The target is the outer-membrane lipoprotein LolB from Marinobacterium, possibly a single domain of it: MRGLLLLAALLLSACSTLQPPSQAPEGSLRGSLGDDWQFEGKAGIRQGEHANSANVDWEQQGDHFDIRLSGPLGQGGMQIVGDDTGVTMQVSGEPEPYQADTPEAVMQQALGWHLPVSQARYWVQGRPDPNIPYQLLSDTEGFEQSGWRIEIQRMTPINENLVLPGRLEFRYSDLSIRLVIRNWIPAD

The starting design is a 93-residue minibinder: SELFEALEKNPEAFQKKFRKFMESLDVDELARLYDETGDEKKVYDLFMNSLNLFLFEHWGDPDDDSEADNAFYYLAMMLFRIIFPALKRRRRQ

Here is the predicted structure of the unmutated complex.
């Protein structure tokens, strides 16, 4: 009886300390969530003299993606869902979805800028798309791929074997996207 | 409660950053735009773009926190609700 209660108390204490420490990023990128994951975070976007900010929820399952964007105060919703065969975008308050062959086309039409989602699904984990040539950056942690510069600015330890980006910057021409990833959610 | 959390974490850094934003804001430009157009939405859109540019340029400052940015937006919205009525009174003159 006493041994079981002590064991239960130890397990409860361990559960209460599962939040990763924000002040102690440990070392470099380690491990991977593969093709099935979700994160939530925040993006700052600048293009020329225009800037925006969005809350981001990105769920990936194989080639299927579901990206939800909303304003900083929860205003205005947008959902981009698709795979390698087609993409739909739903804007909150509009009855008809947008459809296109690529996420880039949908994003360009709706947002006036785009991110190559088929490659960026790797970039958010701090890695280039393995099927496309890339070059490592010499002055900071990151790489260039498809004319984009990807800089990893903070690592977040998830567990002993998994250290993923907590902060990234993606740059292309006059477009800059700064992404803070608050939570990585592994798939079941 | 995001404003409350941001103020509890590091209230001096948050207040300093918000003061910098207020100092960067071109209120005369907002006033001229309202005088020329009479359009609150255009003034709001210019104000929001100024806020977004400020936050982007200060993205990566020491103590930067995306949660503080949400609280920053709430406080900036309150600021706009003070500024805009003053612009309306000025235009009627």
């Amino acid at each position: 009886m006493r041994g079981l209660l002590l064991l239960a108390a130890l397990l409860l204490s361990a559960c209460s300390t599962l939040q990763p420490p924000s002040q102690a990023p440990e070392g470099s990128l380690r491990g991977s969530l593969g093709d099935d994951w979700q994160f939530e975070g925040k993006a700052g976007i600048r293009q020329g003299e225009h800037a925006n900010s969005a809350n981001v929820d990105w769920e990936q399952q194989g080639d299927h993606f579901d990206i939800r964007l909303s304003g900083p105060l929860g205003q205005g919703g947008m959902q981009i869902v698709g795979d390698d065969t087609g993409v739909t975008m739903q804007v909150s308050g509009e009855p008809e979805p947008y459809q296109a062959d690529t996420p880039e086309a949908v994003m360009q039409q709706a947002l006036g800028w785009h991110l190559p989602v088929s490659q960026a699904r790797y970039w958010v984990q701090g890695r280039p798309d393995p099927n496309i040539p890339y070059q490592l950056l010499s002055d900071t942690e990151g790489f260039e791929q498809s004319g984009w510069r990807i800089e990893i600015q903070r690592m977040t330890p998830i567990n002993e074997n998994l250290v993923l980006p907590g902060r990234l910057e993606f740059r292309y021409s006059d477009l800059s996207i700064r992404l803070v990833i608050r939570n990585w959610i592994p798939a079941d | 409660s995001e404003l409350f959390e941001a103020l509890e974490k590091n209230p001096e850094a948050f207040q300093k950053k918000f003061r910098k934003f207020m100092e960067s804001l071109d209120v005369d430009e907002l006033a001229r735009l309202y005088d020329e157009t009479g359009d609150e939405k255009k003034v709001y859109d210019l104000f929001m773009n100024s806020l977004n540019l400020f936050l982007f340029e200060h993205w990566g400052d020491p103590d930067d926190d995306s949660e503080a940015d949400n609280a920053f937006y709430y406080l900036a919205m309150m600021l706009f609700r003070i500024i805009f009525p003053a612009l309306k009174r000025r235009r009627r003159q």

All structures and binding changes here are computed predictions, with none measured at the bench. The binder lays helix 4 along the target's strand residues G44–R46 and A51–N52. The following loop lies near target R167, R178 and V180, and helix 5 reaches target K42, S53, P72 and L73. Each step modifies the template, the best design so far.

## Step 1: N49H

Binder N49, in helix 4, hydrogen-bonds to the backbone of target E49 and A51. N49H is predicted to make the binder far less sticky toward the target. No reliable pose emerges, but the larger ring probably cannot reproduce the amide's backbone bonds.

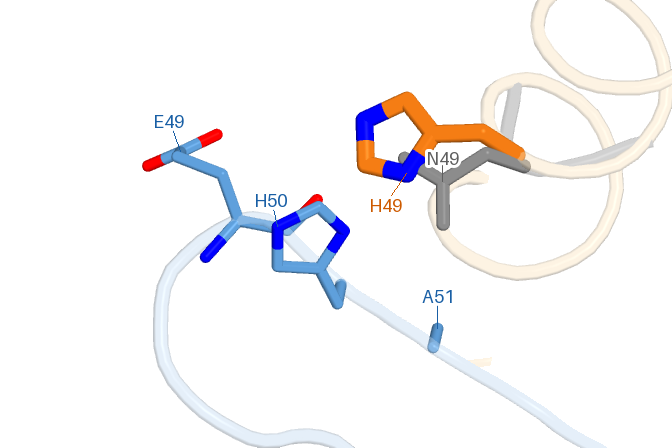
N49H overlaid on the template's pose near target E49, H50 and A51, with the old side chain gray, the new one orange and target residues blue. In every panel, a dashed line is a polar contact in that particular model; some don't hold up in repeat predictions, and the text doesn't count them.

## Step 2: N52T/E57N

In helix 4, N52 bonds to the backbone of target A51, and E57 forms a salt bridge with target R46. Carrying N52T/E57N, the binder is impaired in predicted binding. The pose shifts, T52 packs without the backbone bond, and N57 offers R46 only a neutral hydrogen bond. Either loss could be responsible.

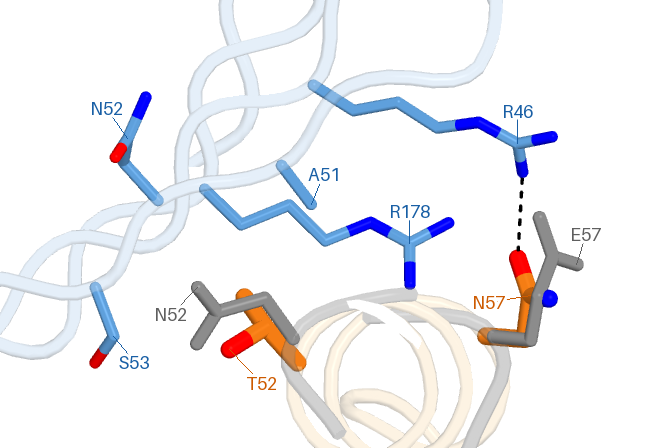
N52T/E57N with target R46, A51 and N52.

## Step 3: S66D

Binder S66, in helix 5, grazes target R182. S66D matches the template in modelled binding. The aspartate rests against target V180 and R182 without a salt bridge, which may explain why the added charge brings nothing.

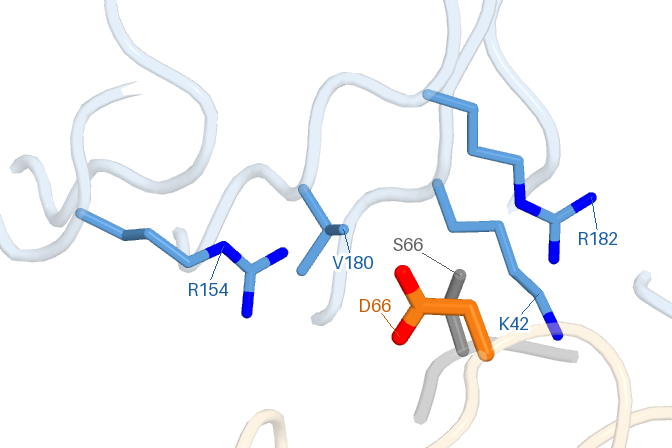
S66D with target V180 and R182.

## Step 4: F56E

The binder's F56, in helix 4, lies against target G44, I45, R46, S176 and R178, and its backbone bonds to R178. F56E is expected to lower affinity sharply. The complex cannot be placed with confidence. Glycine leaves room on a strand's surface, which a flat ring likely fills better than a carboxylate.

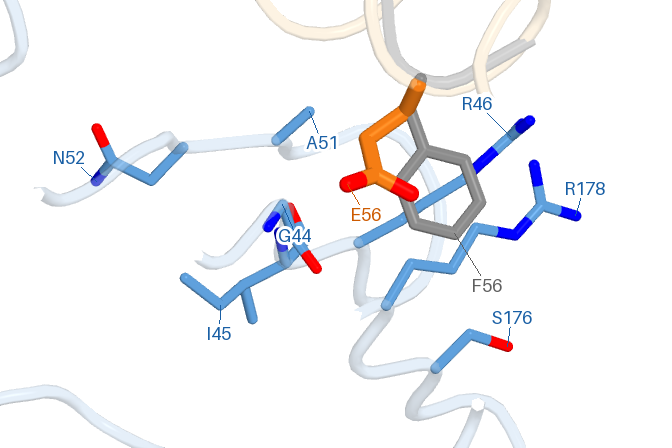
F56E overlaid on the template's pose near target G44, R46 and R178.

## Step 5: Y73F/Y74A

In helix 5, Y73 contacts target S53, P72 and L73, while Y74 touches only L73. The computed effect of Y73F/Y74A is neutral. F73 keeps the same partners and A74 hardly reaches the target, suggesting that the first tyrosine's hydroxyl and the second's ring are dispensable.

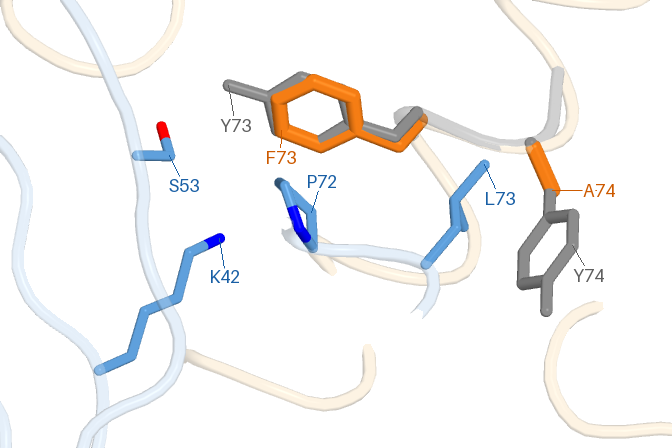
Y73F/Y74A with target S53, P72 and L73.

## Step 6: W59F/S66D/N70D

Loop residue W59 covers target G44, R167, R178 and V180. In helix 5, S66 skims target R182 and N70 hydrogen-bonds to target K42. For W59F/S66D/N70D, predicted affinity falls steeply. There is no trustworthy pose to explain it. S66D was tolerated alone, so suspicion falls on the other replacements or the combination.

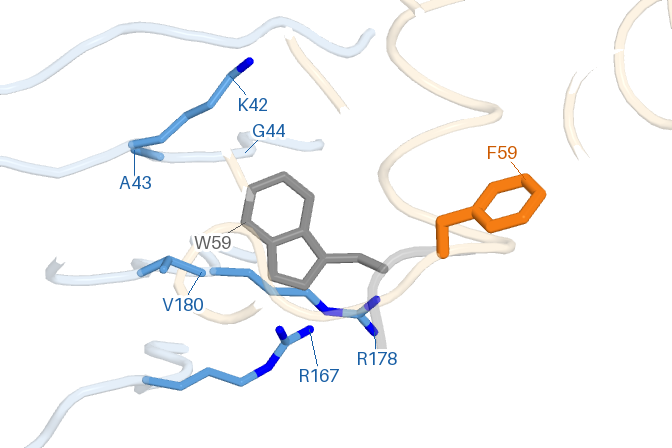
The W59F replacement overlaid on the template's pose near target G44, R167, R178 and V180.

## Step 7: Y73F

Binder Y73, which sits against target S53, P72 and L73, now changes alone. Y73F leaves the modelled binder no more or less sticky. The ring still meets S53 and P72, though not L73, again suggesting that the hydroxyl adds little.

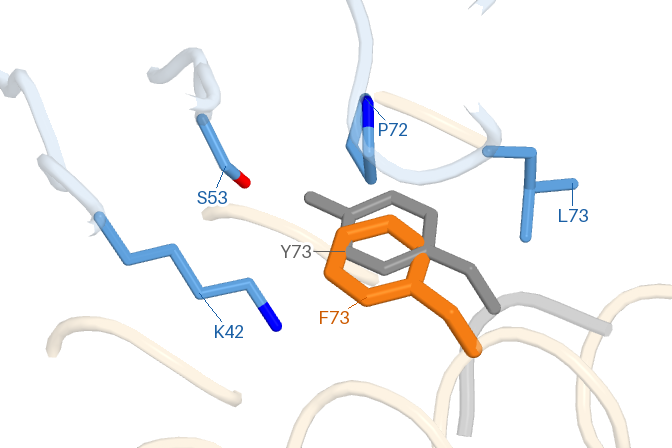
Y73F with target S53, P72 and L73.

## Step 8: W59Q

Binder W59 spans target G44, R167, R178 and V180. With W59Q, predicted binding is unchanged. Glutamine hydrogen-bonds to the backbone of target K42 and R178, and its own backbone bonds to R167. These bonds plausibly compensate for the lost packing, so an aromatic ring appears optional here.

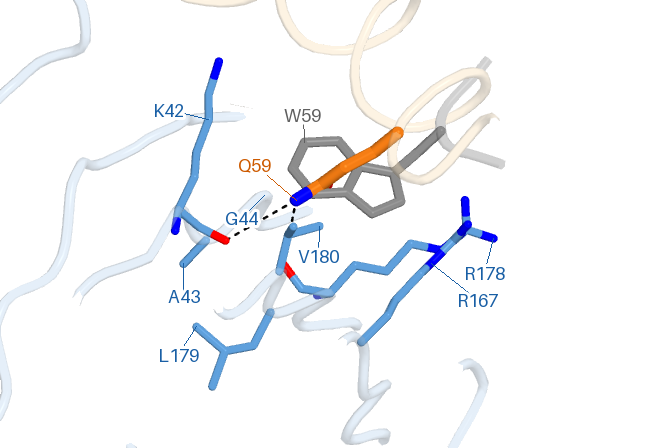
W59Q with target K42, R167 and R178.

## Step 9: G60D

The binder's loop residue G60 only brushes target R167. G60D outperforms the template in computed binding and takes its place. D60 also makes little contact with R167, while binder N70 newly packs against target L73. Local contacts do not explain the gain, though longer-range attraction to the arginines or a less flexible loop might.

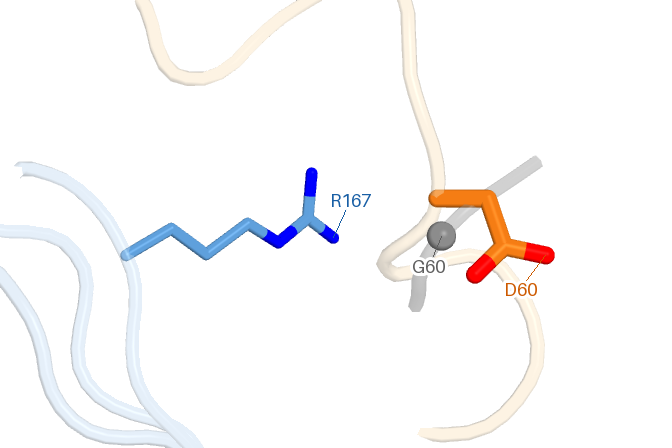
G60D with target R167.

## Step 10: E57D/P62I/S66E

Binder E57 pairs with target R46, loop residue P62 grazes target R154, and S66 now rests on target R182. E57D/P62I/S66E is expected to raise affinity and becomes the template. D57 keeps the salt bridge, I62 has no lasting contact, and E66 stays on R182. Binder D63 gains a salt bridge to target K42, while binder N52 and W59 lose backbone-mediated bonds. The loop may settle better, but no single replacement can be credited.

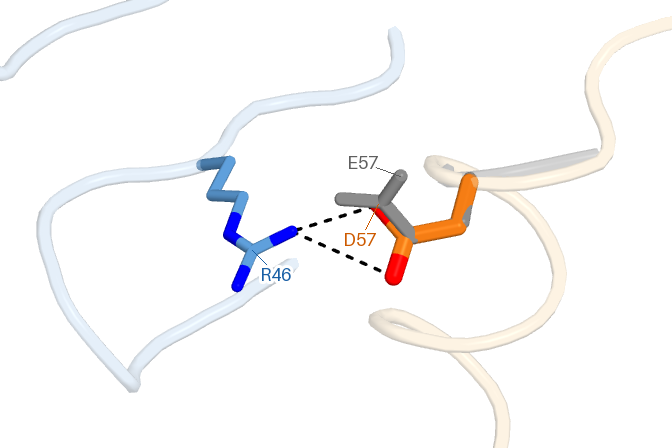
The E57D replacement with target R46.

## Step 11: L53Y/F56E/Y73L

Binder L53, in helix 4, touches target R46, E49 and A51. F56 covers the patch around target G44, and Y73 bonds to target S53 and packs against P72 and L73. The predicted effect of L53Y/F56E/Y73L is strongly unfavorable. Y53 adds hydrogen bonds to the backbone of target G48, E49 and H50, but E56 packs only against G44, and the new leucine only against P72. F56E, damaging alone, is the likeliest cause.

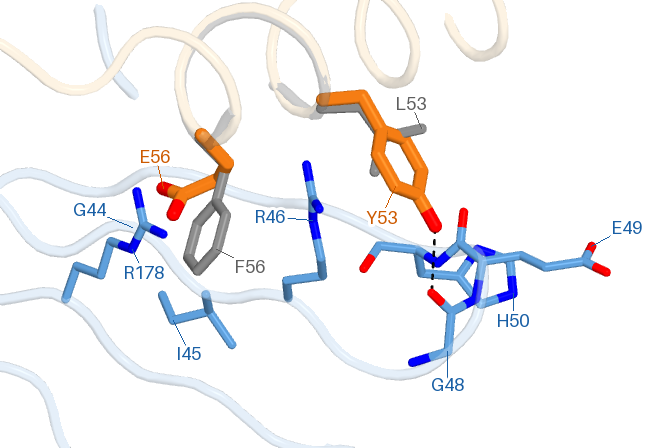
L53Y and F56E with target G44, R46, E49 and H50.

## Step 12: N49F/Y73M

Binder N49 bonds to the backbone of target E49 and A51, and Y73 engages target S53, P72 and L73. For N49F/Y73M, modelled affinity drops far below the template's. The pose moves, F49 lies against target E49, H50 and A51 without hydrogen bonds, and M73 retains only P72. As with histidine, losing the amide at 49 probably hurts, though methionine may contribute.

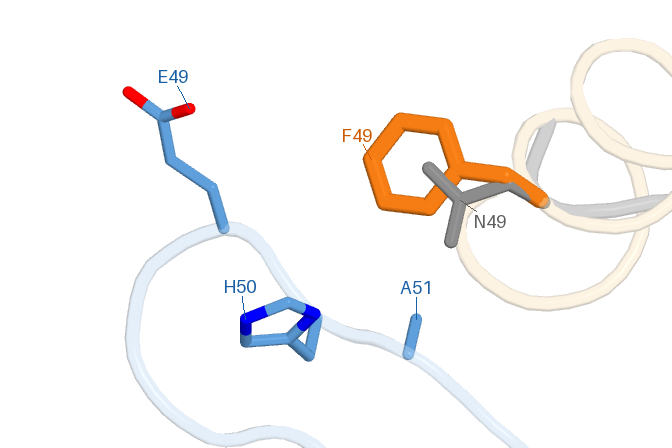
N49F near target E49, H50 and A51, with the old binder overlaid on the new pose.

## Step 13: A6V/D63M

Binder A6, in helix 1, has no consistent target contact. Loop residue D63 forms a salt bridge with target K42 and a backbone bond to R182. A6V/D63M makes the binder stickier in the prediction and is carried forward. V6 stays off the interface, and M63 keeps only the backbone bond. The contacts leave the gain unexplained, but that salt bridge seems expendable.

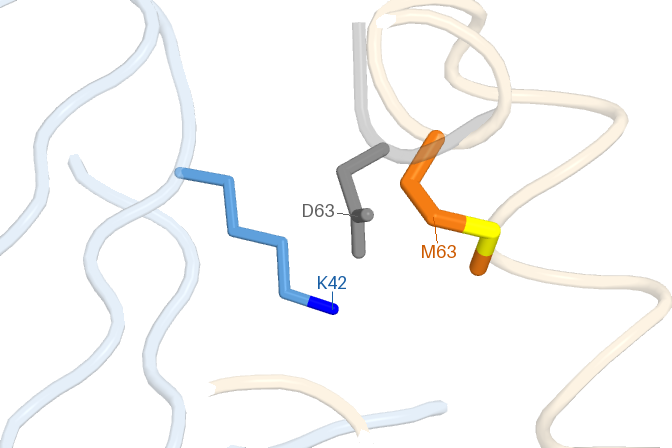
The D63M replacement with target K42.

## Step 14: Y44R/F56L

In helix 4, Y44 barely reaches target Q75, while F56 contacts target G44, I45, R46, S176 and R178. Carrying Y44R/F56L, the binder is impaired in computed binding. The pose shifts, R44 finds no stable partner, and L56 keeps only the G44 packing and its backbone bond to R178. Reduced coverage is a likely cause.

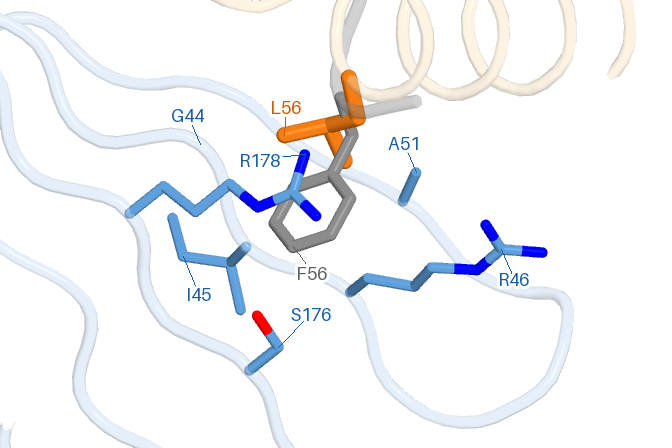
The F56L replacement with target G44, I45, R46, S176 and R178.

## Step 15: F56L

Binder F56, spread across target G44, I45, R46, S176 and R178, now changes alone. F56L underperforms the template in predicted binding. Leucine again packs only against G44, and binder W59 loses packing with target K42, G44 and R178, although D60 gains a salt bridge to R178. Hydrophobicity alone seems insufficient without the ring's breadth.

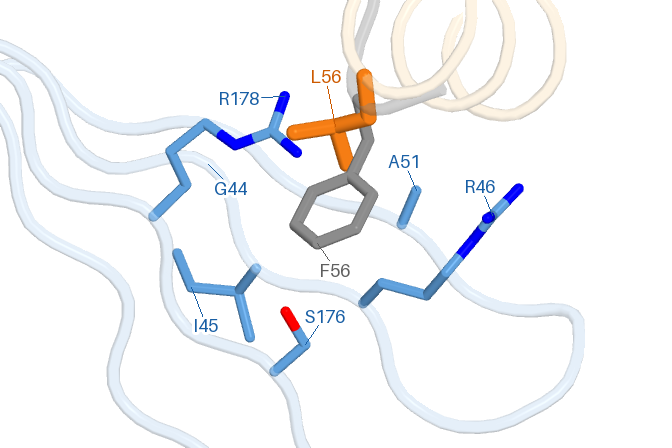
F56L with target G44, I45, R46, S176 and R178.

## What the target wants

The best design comes from step 13 and carries A6V/E57D/G60D/P62I/D63M/S66E. It has a confidently modelled interface and far better predicted binding than the start: SELFEVLEKNPEAFQKKFRKFMESLDVDELARLYDETGDEKKVYDLFMNSLNLFLFDHWDDIMDDEEADNAFYYLAMMLFRIIFPALKRRRRQ

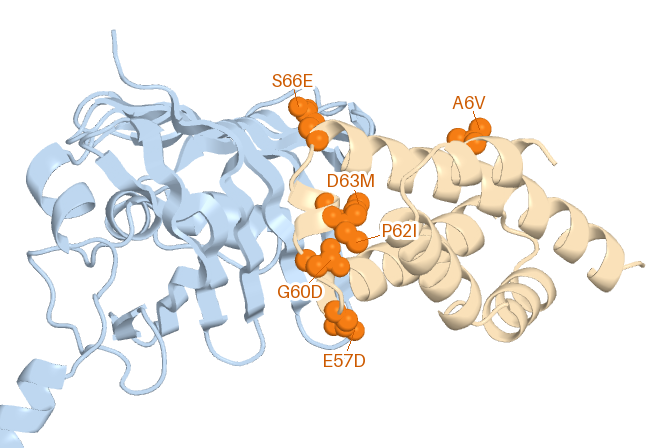
The final complex, with the target pale blue, the binder pale orange and side chains that differ from the start as orange spheres.

The predictions favor two anchors on binder helix 4: asparagine at 49, bonding to the backbone of target E49 and A51, and phenylalanine at 56, covering the surface around target G44. Rings at 49, and leucine or glutamate at 56, are best avoided, even when other contacts are added. Between the anchors, binder N52 and L53 pack against target A51.

Favored designs also meet the target's basic residues with acids. Binder D57 pairs with R46, D64 with R154 and R167, and D69 with K42 and R182. Aspartate at 60 is the only replacement predicted to help by itself. Extra charge is not automatically useful, since aspartate at 66 is neutral and the one at 63 can go.

Binder position 59 accepts tryptophan or glutamine. Position 73 accepts tyrosine or phenylalanine against target S53 and P72, whereas leucine and methionine appear only in poorly faring combinations. Position 74 tolerates alanine, at least alongside F73.